The target was a PD(D/E)XK endonuclease domain-containing protein from Bacillota.

Target sequence: MHDENKKRLPQNIQHLLMEIGERMVLFKLFLLVKDTEWNVYQNLGETGCDLLILNSVTNQKLKIEVKTRQRLYSTSKESQKNIAQFTITENEYNNCDYVICYWLEENVFFVVPKSELSETSSNGKSLFVFRVKRRSGGGFDENSVRFLDRWDTIILGKVI

Starting binder sequence: MNEEKVRENYRELFELLNELRREARRSGYPFFSDSDDSDSDDSDVDDIIDGLERYIAKMLREL

The two are predicted to dock like this:
């Protein structure tokens, strides 16, 4: 019973993190698509993915889910202070092409194709996970760094 | 038109960050403040939010 005293974030804080993350990603995408053939649209509905980007020339479209986290609550353990885990429901997985994982206190974005998420199971339902570990000497684990700031995988051919 | 959307998003984001700051302070929220460790000075919610605001302002100037 005492070992189960992991606190969840209050719902209003979780909602704020979600909204902030979506706005941060939207902000990045607006700047990234500037002067390109891509356009960014926000889904204001209750279903589907969070964002859509559309190439006006090719008609290619990419559906984007945004997940926002701050460090794991289990702060009594030093190893847990450096981990952020992003969990995608099966419905979210089916409705997106990419998940952008935003780690708020680090202000970093991981651009993750859904095929790179790790599948697990809970109560007979599939969940999809992306886990980031910050290294003690700086930077992130080798698997995660492959997706750090990889906006180019979405916005192909953009030249700065 | 794209610039107008960016500026609107900036205003919304700034308001959300201010609300997060207020909510974290009201709740005494441990995720943003690690007062258990005198060497842990990077967990203060104000420092995190101030950093985000500076980041957003920098990006807006690059518009």
């Amino acid at each position: 019973m005492h070992d189960e005293n992991k606190k969840r974030l209050p719902q209003n804080i979780q909602h704020l993190l979600m909204e902030i993350g979506e706005r941060m990603v939207l902000f990045k995408l607006f700047l990234l698509v500037k002067d390109t053939e891509w356009n960014v649209y926000q889904n204001l509905g209750e279903t589907g993915c969070d964002l859509l980007i559309l190439n006006s020339v090719t008609n290619q479209k990419l559906k984007i889910e945004v997940k926002t986290r701050q460090r794991l609550y289990s702060t009594s353990k030093e190893s847990q202070k450096n981990i952020a885990q992003f969990t995608i429901t099966e419905n979210e997985y089916n409705n997106c092409d990419y998940v952008i994982c935003y780690w708020l206190e680090e202000n970093v974005f991981f651009v993750v194709p859904k095929s790179e998420l790790s599948e697990t199971s809970s109560n007979g339902k599939s969940l999809f996970v992306f886990r980031v570990k910050r290294r003690s000497g700086g930077g992130f684990d080798e698997n995660s760094v492959r997706f750090l700031d990889r906006w180019d995988t979405i916005i192909l051919g953009k030249v700065i | 038109m794209n610039e107008e959307k960016v500026r609107e998003n900036y205003r919304e984001l700034f308001e959300l960050l201010n609300e997060l700051r207020r909510e974290a302070r009201r709740s005494g929220y441990p995720f943003f403040s690690d007062s258990d460790d005198s060497d842990s000075d990077d967990s203060d919610v104000d420092d995190i939010i101030d950093g985000l605001e500076r980041y957003i302002a920098k990006m807006l100037r690059e518009l």

All structures and binding outcomes described here were predicted by computation rather than measured.

## Candidate 1: V6->I

In the binder's first helix, V6 rested against the target's F27 and F30. Introduced into the starting design, V6->I produced no net change in predicted binding, and the start remained the running best.

Isoleucine kept both aromatic partners and also reached the target's L31. However, the binder's L63 lost its hold on that same leucine, and the binder's D34 lost a salt bridge to target K81. Either branched, nonpolar side chain appeared to suit this hydrophobic patch.

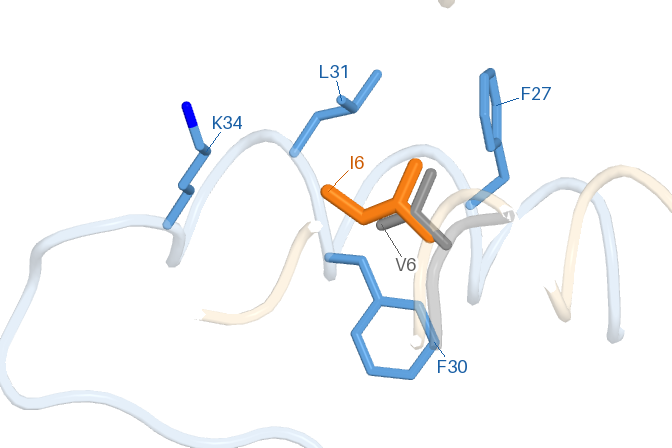
The V6->I edit beside target F27, F30 and L31, with the old side chain in gray, the new one in orange and target residues in blue. Here and below, any dashes link polar atoms that lie close in one sampled model; a bond that most other predictions lack is treated as absent in the text.

## Candidate 2: L13->E

Farther along the first helix, the binder's L13 lay against the target's I20, R23 and M24. With L13->E in place, the binder was predicted to underperform the running best by a wide margin, and the edit was dropped.

No reliable bound arrangement emerged, so the glutamate's contacts could not be assigned. A carboxylate gives up favorable interactions with water when it is buried. Beside isoleucine and methionine, that cost probably outweighed any attraction to the target's R23.

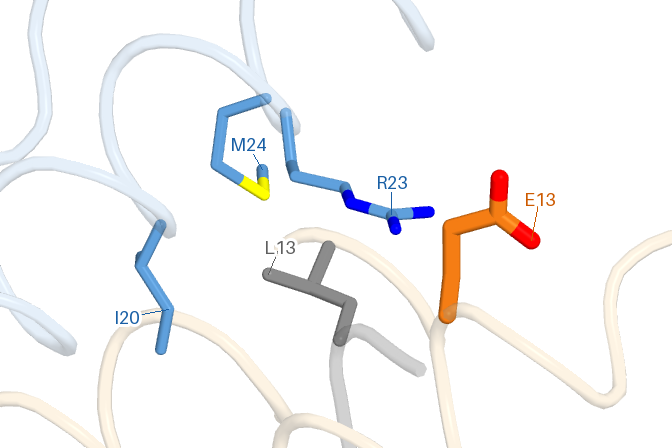
The L13->E edit, shown with target I20, R23 and M24.

## Candidate 3: L52->T

The binder's L52, in its second helix, touched the target's L104 and N107. Versus the running best, the L52->T variant was predicted to be the weaker binder and was set aside.

Threonine hydrogen-bonded to target N107 and touched M24, but no longer met L104. Among other shifts, the binder's E12 gained a salt bridge to target R23, while its Y55 lost a hydrogen bond to target K28. A short, polar side chain was probably a poor substitute for leucine's broad nonpolar surface.

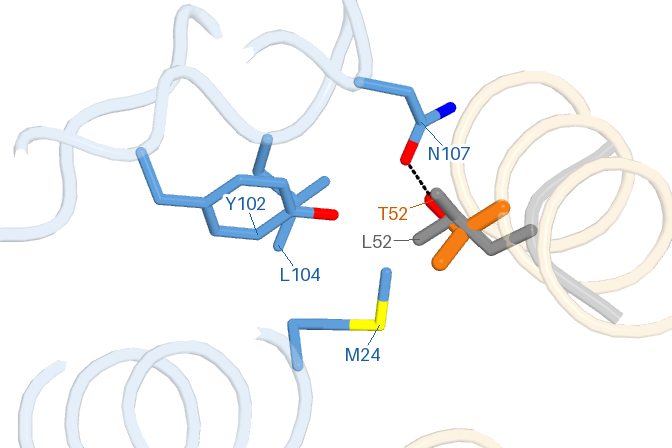
The L52->T edit among target M24, Y102, L104 and N107.

## Candidate 4: L52->Q

Another edit, L52->Q, replaced the same binder leucine beside the target's L104 and N107. The computed verdict was strongly destabilizing for binding, and leucine stayed.

Glutamine still touched target L104 and formed a hydrogen bond to Y102, but lost N107. The binder's Y29 also gained a hydrogen bond to the backbone of target R8. As with threonine, new polar contacts apparently could not repay the loss of a fully hydrophobic side chain.

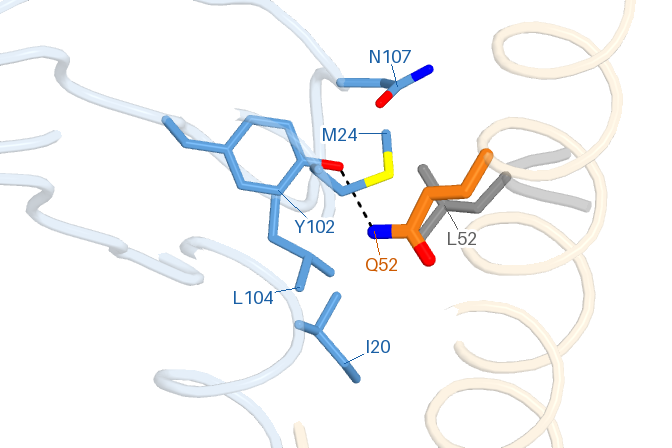
The L52->Q edit with target M24, Y102, L104 and N107.

## Candidate 5: F31->L

In the loop between the binder's helices, F31 contacted the target's L9 and Q70. Introduced into the running best, F31->L left predicted binding about where it had been and was not carried forward.

Leucine retained the contact with target L9 but not with Q70, and the salt bridge between binder D34 and target K81 disappeared. Neither the aromatic ring nor that salt bridge seemed essential.

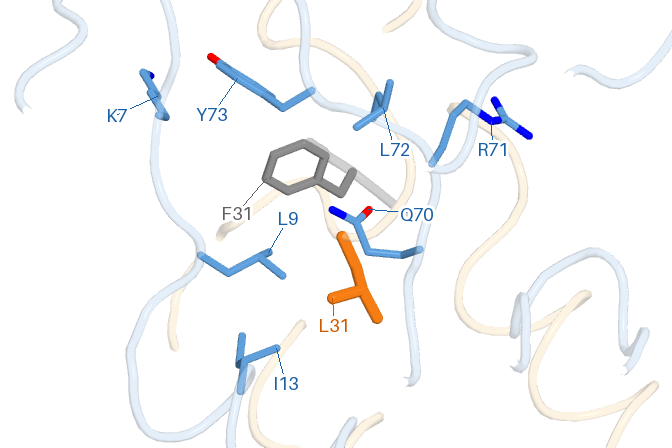
The F31->L edit near target L9, I13 and Q70.

## Candidate 6: N9->W

The binder's N9, in the first helix, hydrogen-bonded to both the side chain and the backbone of target R23, and lay against R23, L26 and F30. With N9->W in place, the binder underperformed the running best in the prediction, so the edit was rejected.

Tryptophan touched only the target's L26. Other binder residues adjusted: E12 and L16 made new contacts with target R23 and L63 met F30, while I56 lost F27. The large, rigid ring probably fitted poorly so close to the target's helix.

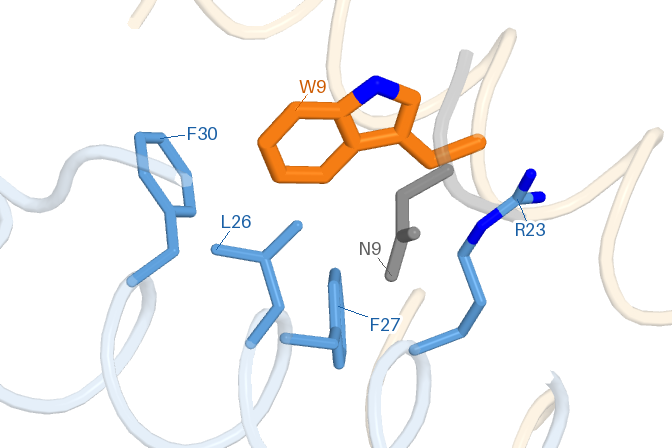
The N9->W edit facing target R23, L26, F27 and F30.

## Candidate 7: L60->W

Near the end of the binder's second helix, L60 leaned on the target's F27. Versus the running best, the L60->W variant was predicted to be the stronger binder, and it became the new running best.

Tryptophan had the same partner, but the binder's Y10 and L13 now also reached target F27, and its M1 touched target K34. The broad indole ring may have completed a hydrophobic enclosure around F27, helping residues from both binder helices settle against it. Subsequent candidates carried W60.

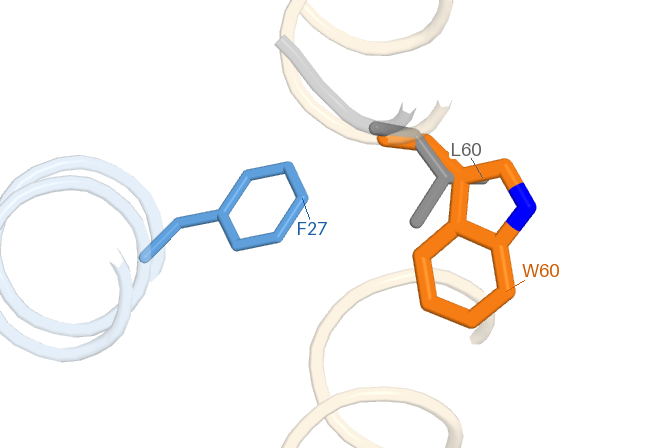
The L60->W edit next to target F27.

## Candidate 8: I48->S

Earlier in the second helix, the binder's I48 rested against the target's E105. The edit I48->S was computed to be severely destabilizing for binding and was discarded.

Serine made no consistent contact with the target, and the binder's F31 lost touch with target L9. Although glutamate ends in a charge, its methylene groups offer a surface for nonpolar packing. Serine was probably too small and polar to cover that surface.

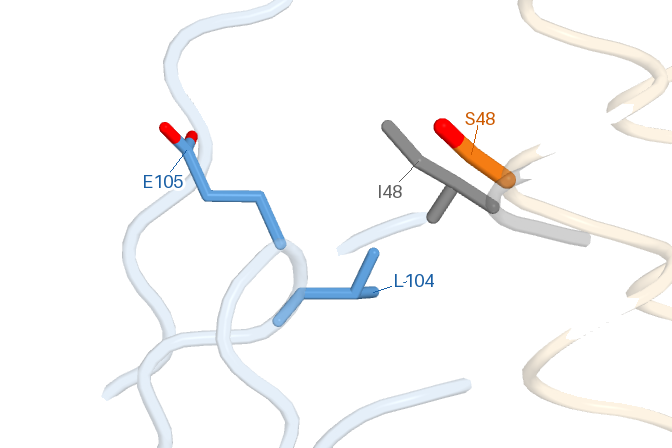
The I48->S edit alongside target L104 and E105.

## Candidate 9: L52->Q with W60

The edit L52->Q was next made in the binder carrying W60, where L52 still met the target's L104 and N107. Introduced into this running best, it produced a large loss in predicted binding and was not kept.

This time glutamine touched target L104 and hydrogen-bonded to its backbone. The binder gained scattered contacts elsewhere, but its V6 lost target F30, and its N9 lost L26 and the bond to the backbone of R23. Glutamine had now fared badly with different hydrogen-bond partners, which strengthened the inference that position 52 needed a nonpolar side chain.

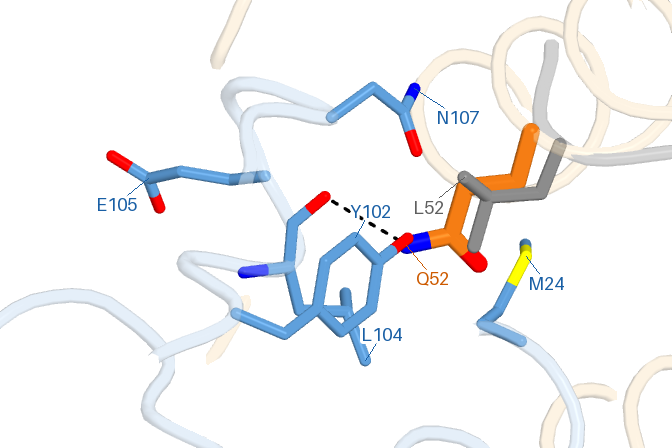
The L52->Q edit in the W60 binder, with target Y102, L104, E105 and N107.

## Candidate 10: Y55->W

The binder's Y55, in the second helix, lay against the target's M24 and N107 and hydrogen-bonded to K28. With Y55->W in place, the binder was predicted to roughly match the running best, which retained tyrosine.

Tryptophan kept target M24 and N107 and added F27 and F109, but gave up the hydrogen bond. The binder's V6 also lost target F27, and its M59 lost K28. Wider aromatic packing may simply have offset these losses.

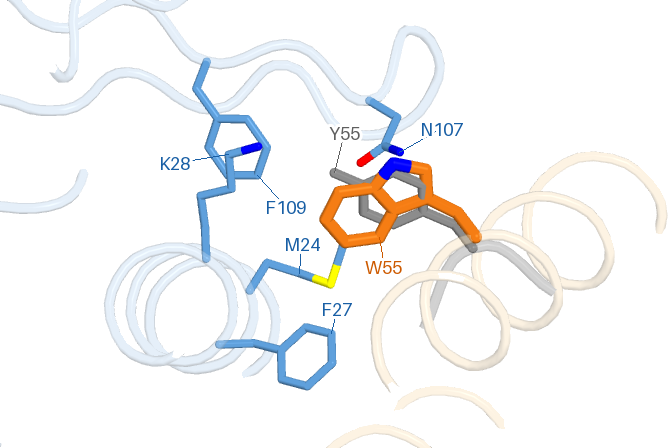
The Y55->W edit among target M24, F27, K28, N107 and F109.

## Candidate 11: I48->F

The edit I48->F placed an aromatic ring where the binder's isoleucine had touched target E105. Versus the running best, this variant was modelled as an about equally good binder and was not adopted.

Phenylalanine covered both L104 and E105 of the target, while the binder's F32 lost L104. Contacts at the start of the first helix were also rearranged. Taken with the serine result, this suggested that position 48 needed hydrophobic bulk but was flexible about its shape.

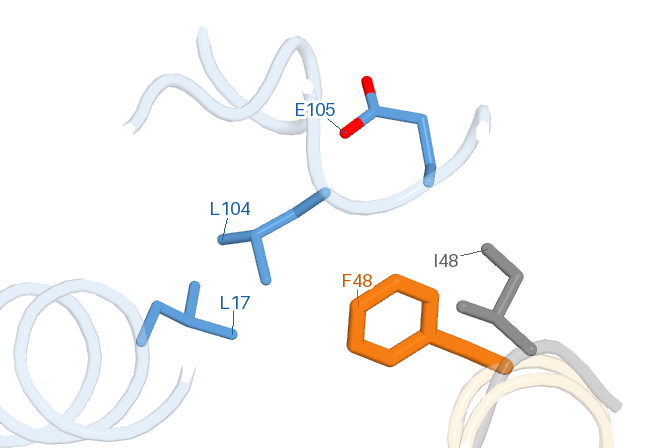
The I48->F edit with target L17, L104 and E105.

## Candidate 12: E12->D

In the first helix, the binder's E12 lay along the target's R23. The shortening edit E12->D was computed to be essentially neutral for binding, and glutamate remained.

Aspartate formed a salt bridge with target R23, but the binder's N9 lost its hydrogen bond to that arginine's side chain. One polar interaction appeared to have been exchanged for another, with little net benefit.

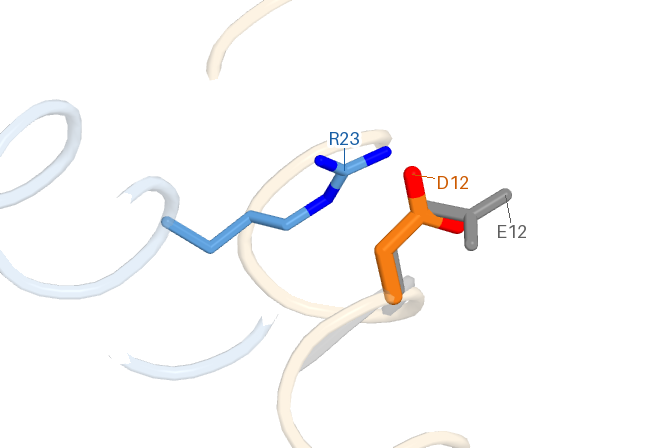
The E12->D edit beside target R23.

## Candidate 13: L16->M

One turn farther along, the binder's L16 touched the target's E19 and I20. Introduced into the running best, L16->M produced a loss in predicted binding and was abandoned.

Methionine kept both partners and extended to target R23, while the binder's F32 lost target L104. These contacts did not clearly explain the decline. Possibly the flexible methionine cost more to hold in place than the compact, branched leucine.

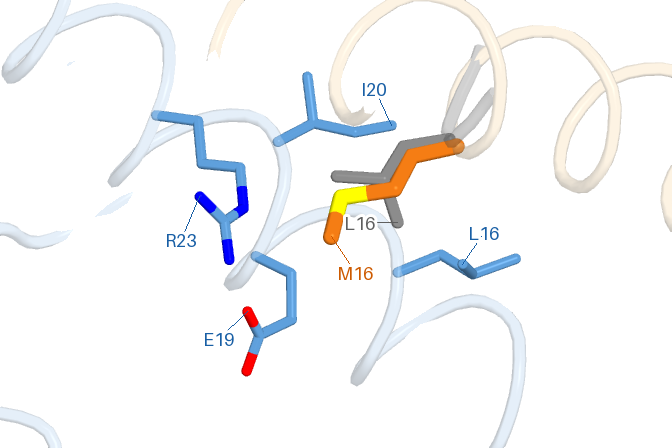
The L16->M edit near target L16, E19, I20 and R23.

## Candidate 14: N9->F

The edit N9->F replaced the binder asparagine that hydrogen-bonded to target R23 and touched L26 and F30. With it in place, the binder was predicted to fall far short of the running best, and the edit went no further.

Phenylalanine met target L26 and F30 but had no contact with R23. The binder's L16 reached that arginine, but its E23 lost target I13 and its L63 lost a backbone hydrogen bond to target K34. Like tryptophan, the ring was probably too bulky here and may have disturbed the seating of the whole binder.

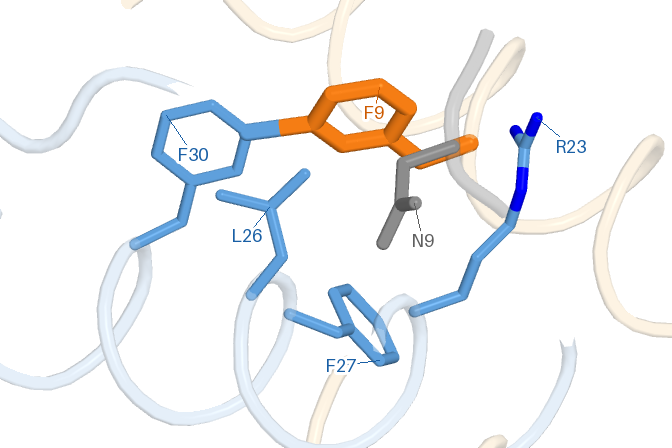
The N9->F edit facing target R23, L26, F27 and F30.

## Candidate 15: Y29->V

In the binder's connecting loop, Y29 lay against the target's R8, L9 and P10. Versus the running best, the Y29->V variant was expected to bind about equally well, so tyrosine was retained.

Valine left those partners and touched the target's Y73 instead. Such an easy exchange suggested that this loop position depended little on any particular contact.

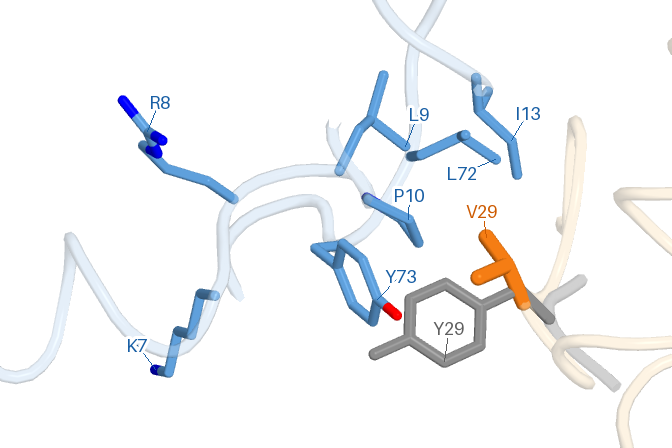
The Y29->V edit with target R8, L9, P10 and Y73.

## Candidate 16: N9->T

The edit N9->T put a small, branched side chain in place of the binder's asparagine, with its hydrogen bonds to target R23 and its contacts with L26 and F30. The computed verdict was stabilizing for binding, and this candidate became the running best.

Threonine packed against target R23, L26 and F27 without either hydrogen bond. The binder's K5 gained contact with target F30 and a hydrogen bond to Q42, and its L16 reached R23. The asparagine's hydrogen bonds were thus apparently dispensable. A compact shape that stayed close to R23 seemed to be what separated threonine from the aromatic residues.

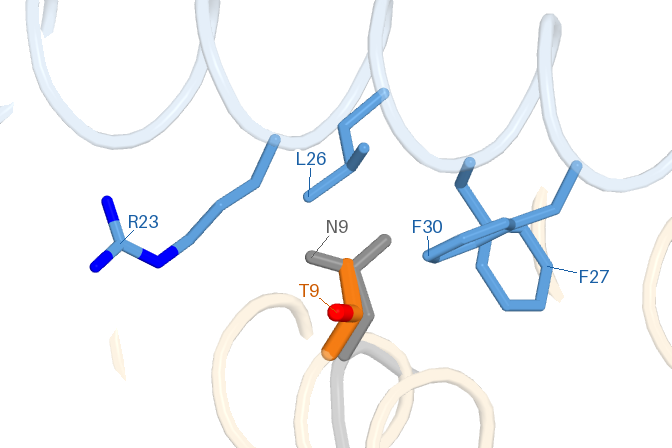
The N9->T edit among target R23, L26, F27 and F30.

## The final design and what the target favored

The best design overall combined L60->W and N9->T. It was predicted to bind far better than the start, and its interface was modelled with confidence.

Final binder sequence: MNEEKVRETYRELFELLNELRREARRSGYPFFSDSDDSDSDDSDVDDIIDGLERYIAKMWREL

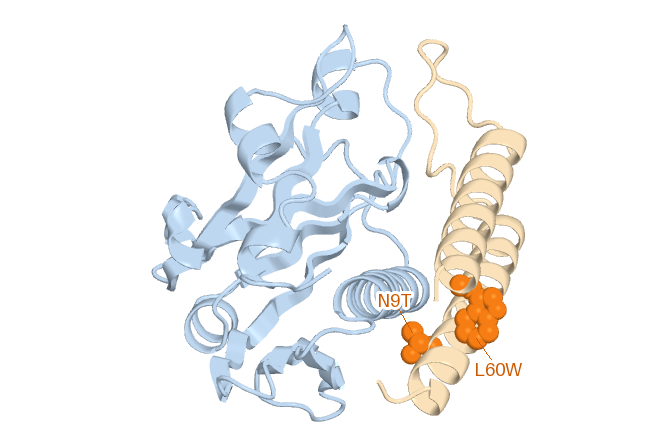
The final complex, with the target in pale blue, the binder in pale orange and the side chains that differ from the start as orange spheres.

The predictions favored close, largely nonpolar packing along the target helix bearing I20, R23, M24, F27, F30 and L31. Target F27 was the focus, surrounded by the binder's V6, T9, Y10, L13, I56, M59, W60 and L63. On the binder, position 60 did better with tryptophan than leucine, position 9 did best with compact threonine, and leucine was preferred at 13 and 16. At the neighboring target patch of L104, E105 and N107, the predictions favored leucine at binder position 52 and a sizeable hydrophobic residue, isoleucine or phenylalanine, at 48.

Binder positions 6, 12 and 55 tolerated conservative edits, and loop positions 29 and 31 accepted smaller nonpolar residues. The edits to avoid, according to the predictions, were a negative charge at 13, aromatic rings at 9, serine at 48, polar residues at 52 and methionine at 16. New hydrogen bonds did not make up for the loss of well-fitted hydrophobic packing.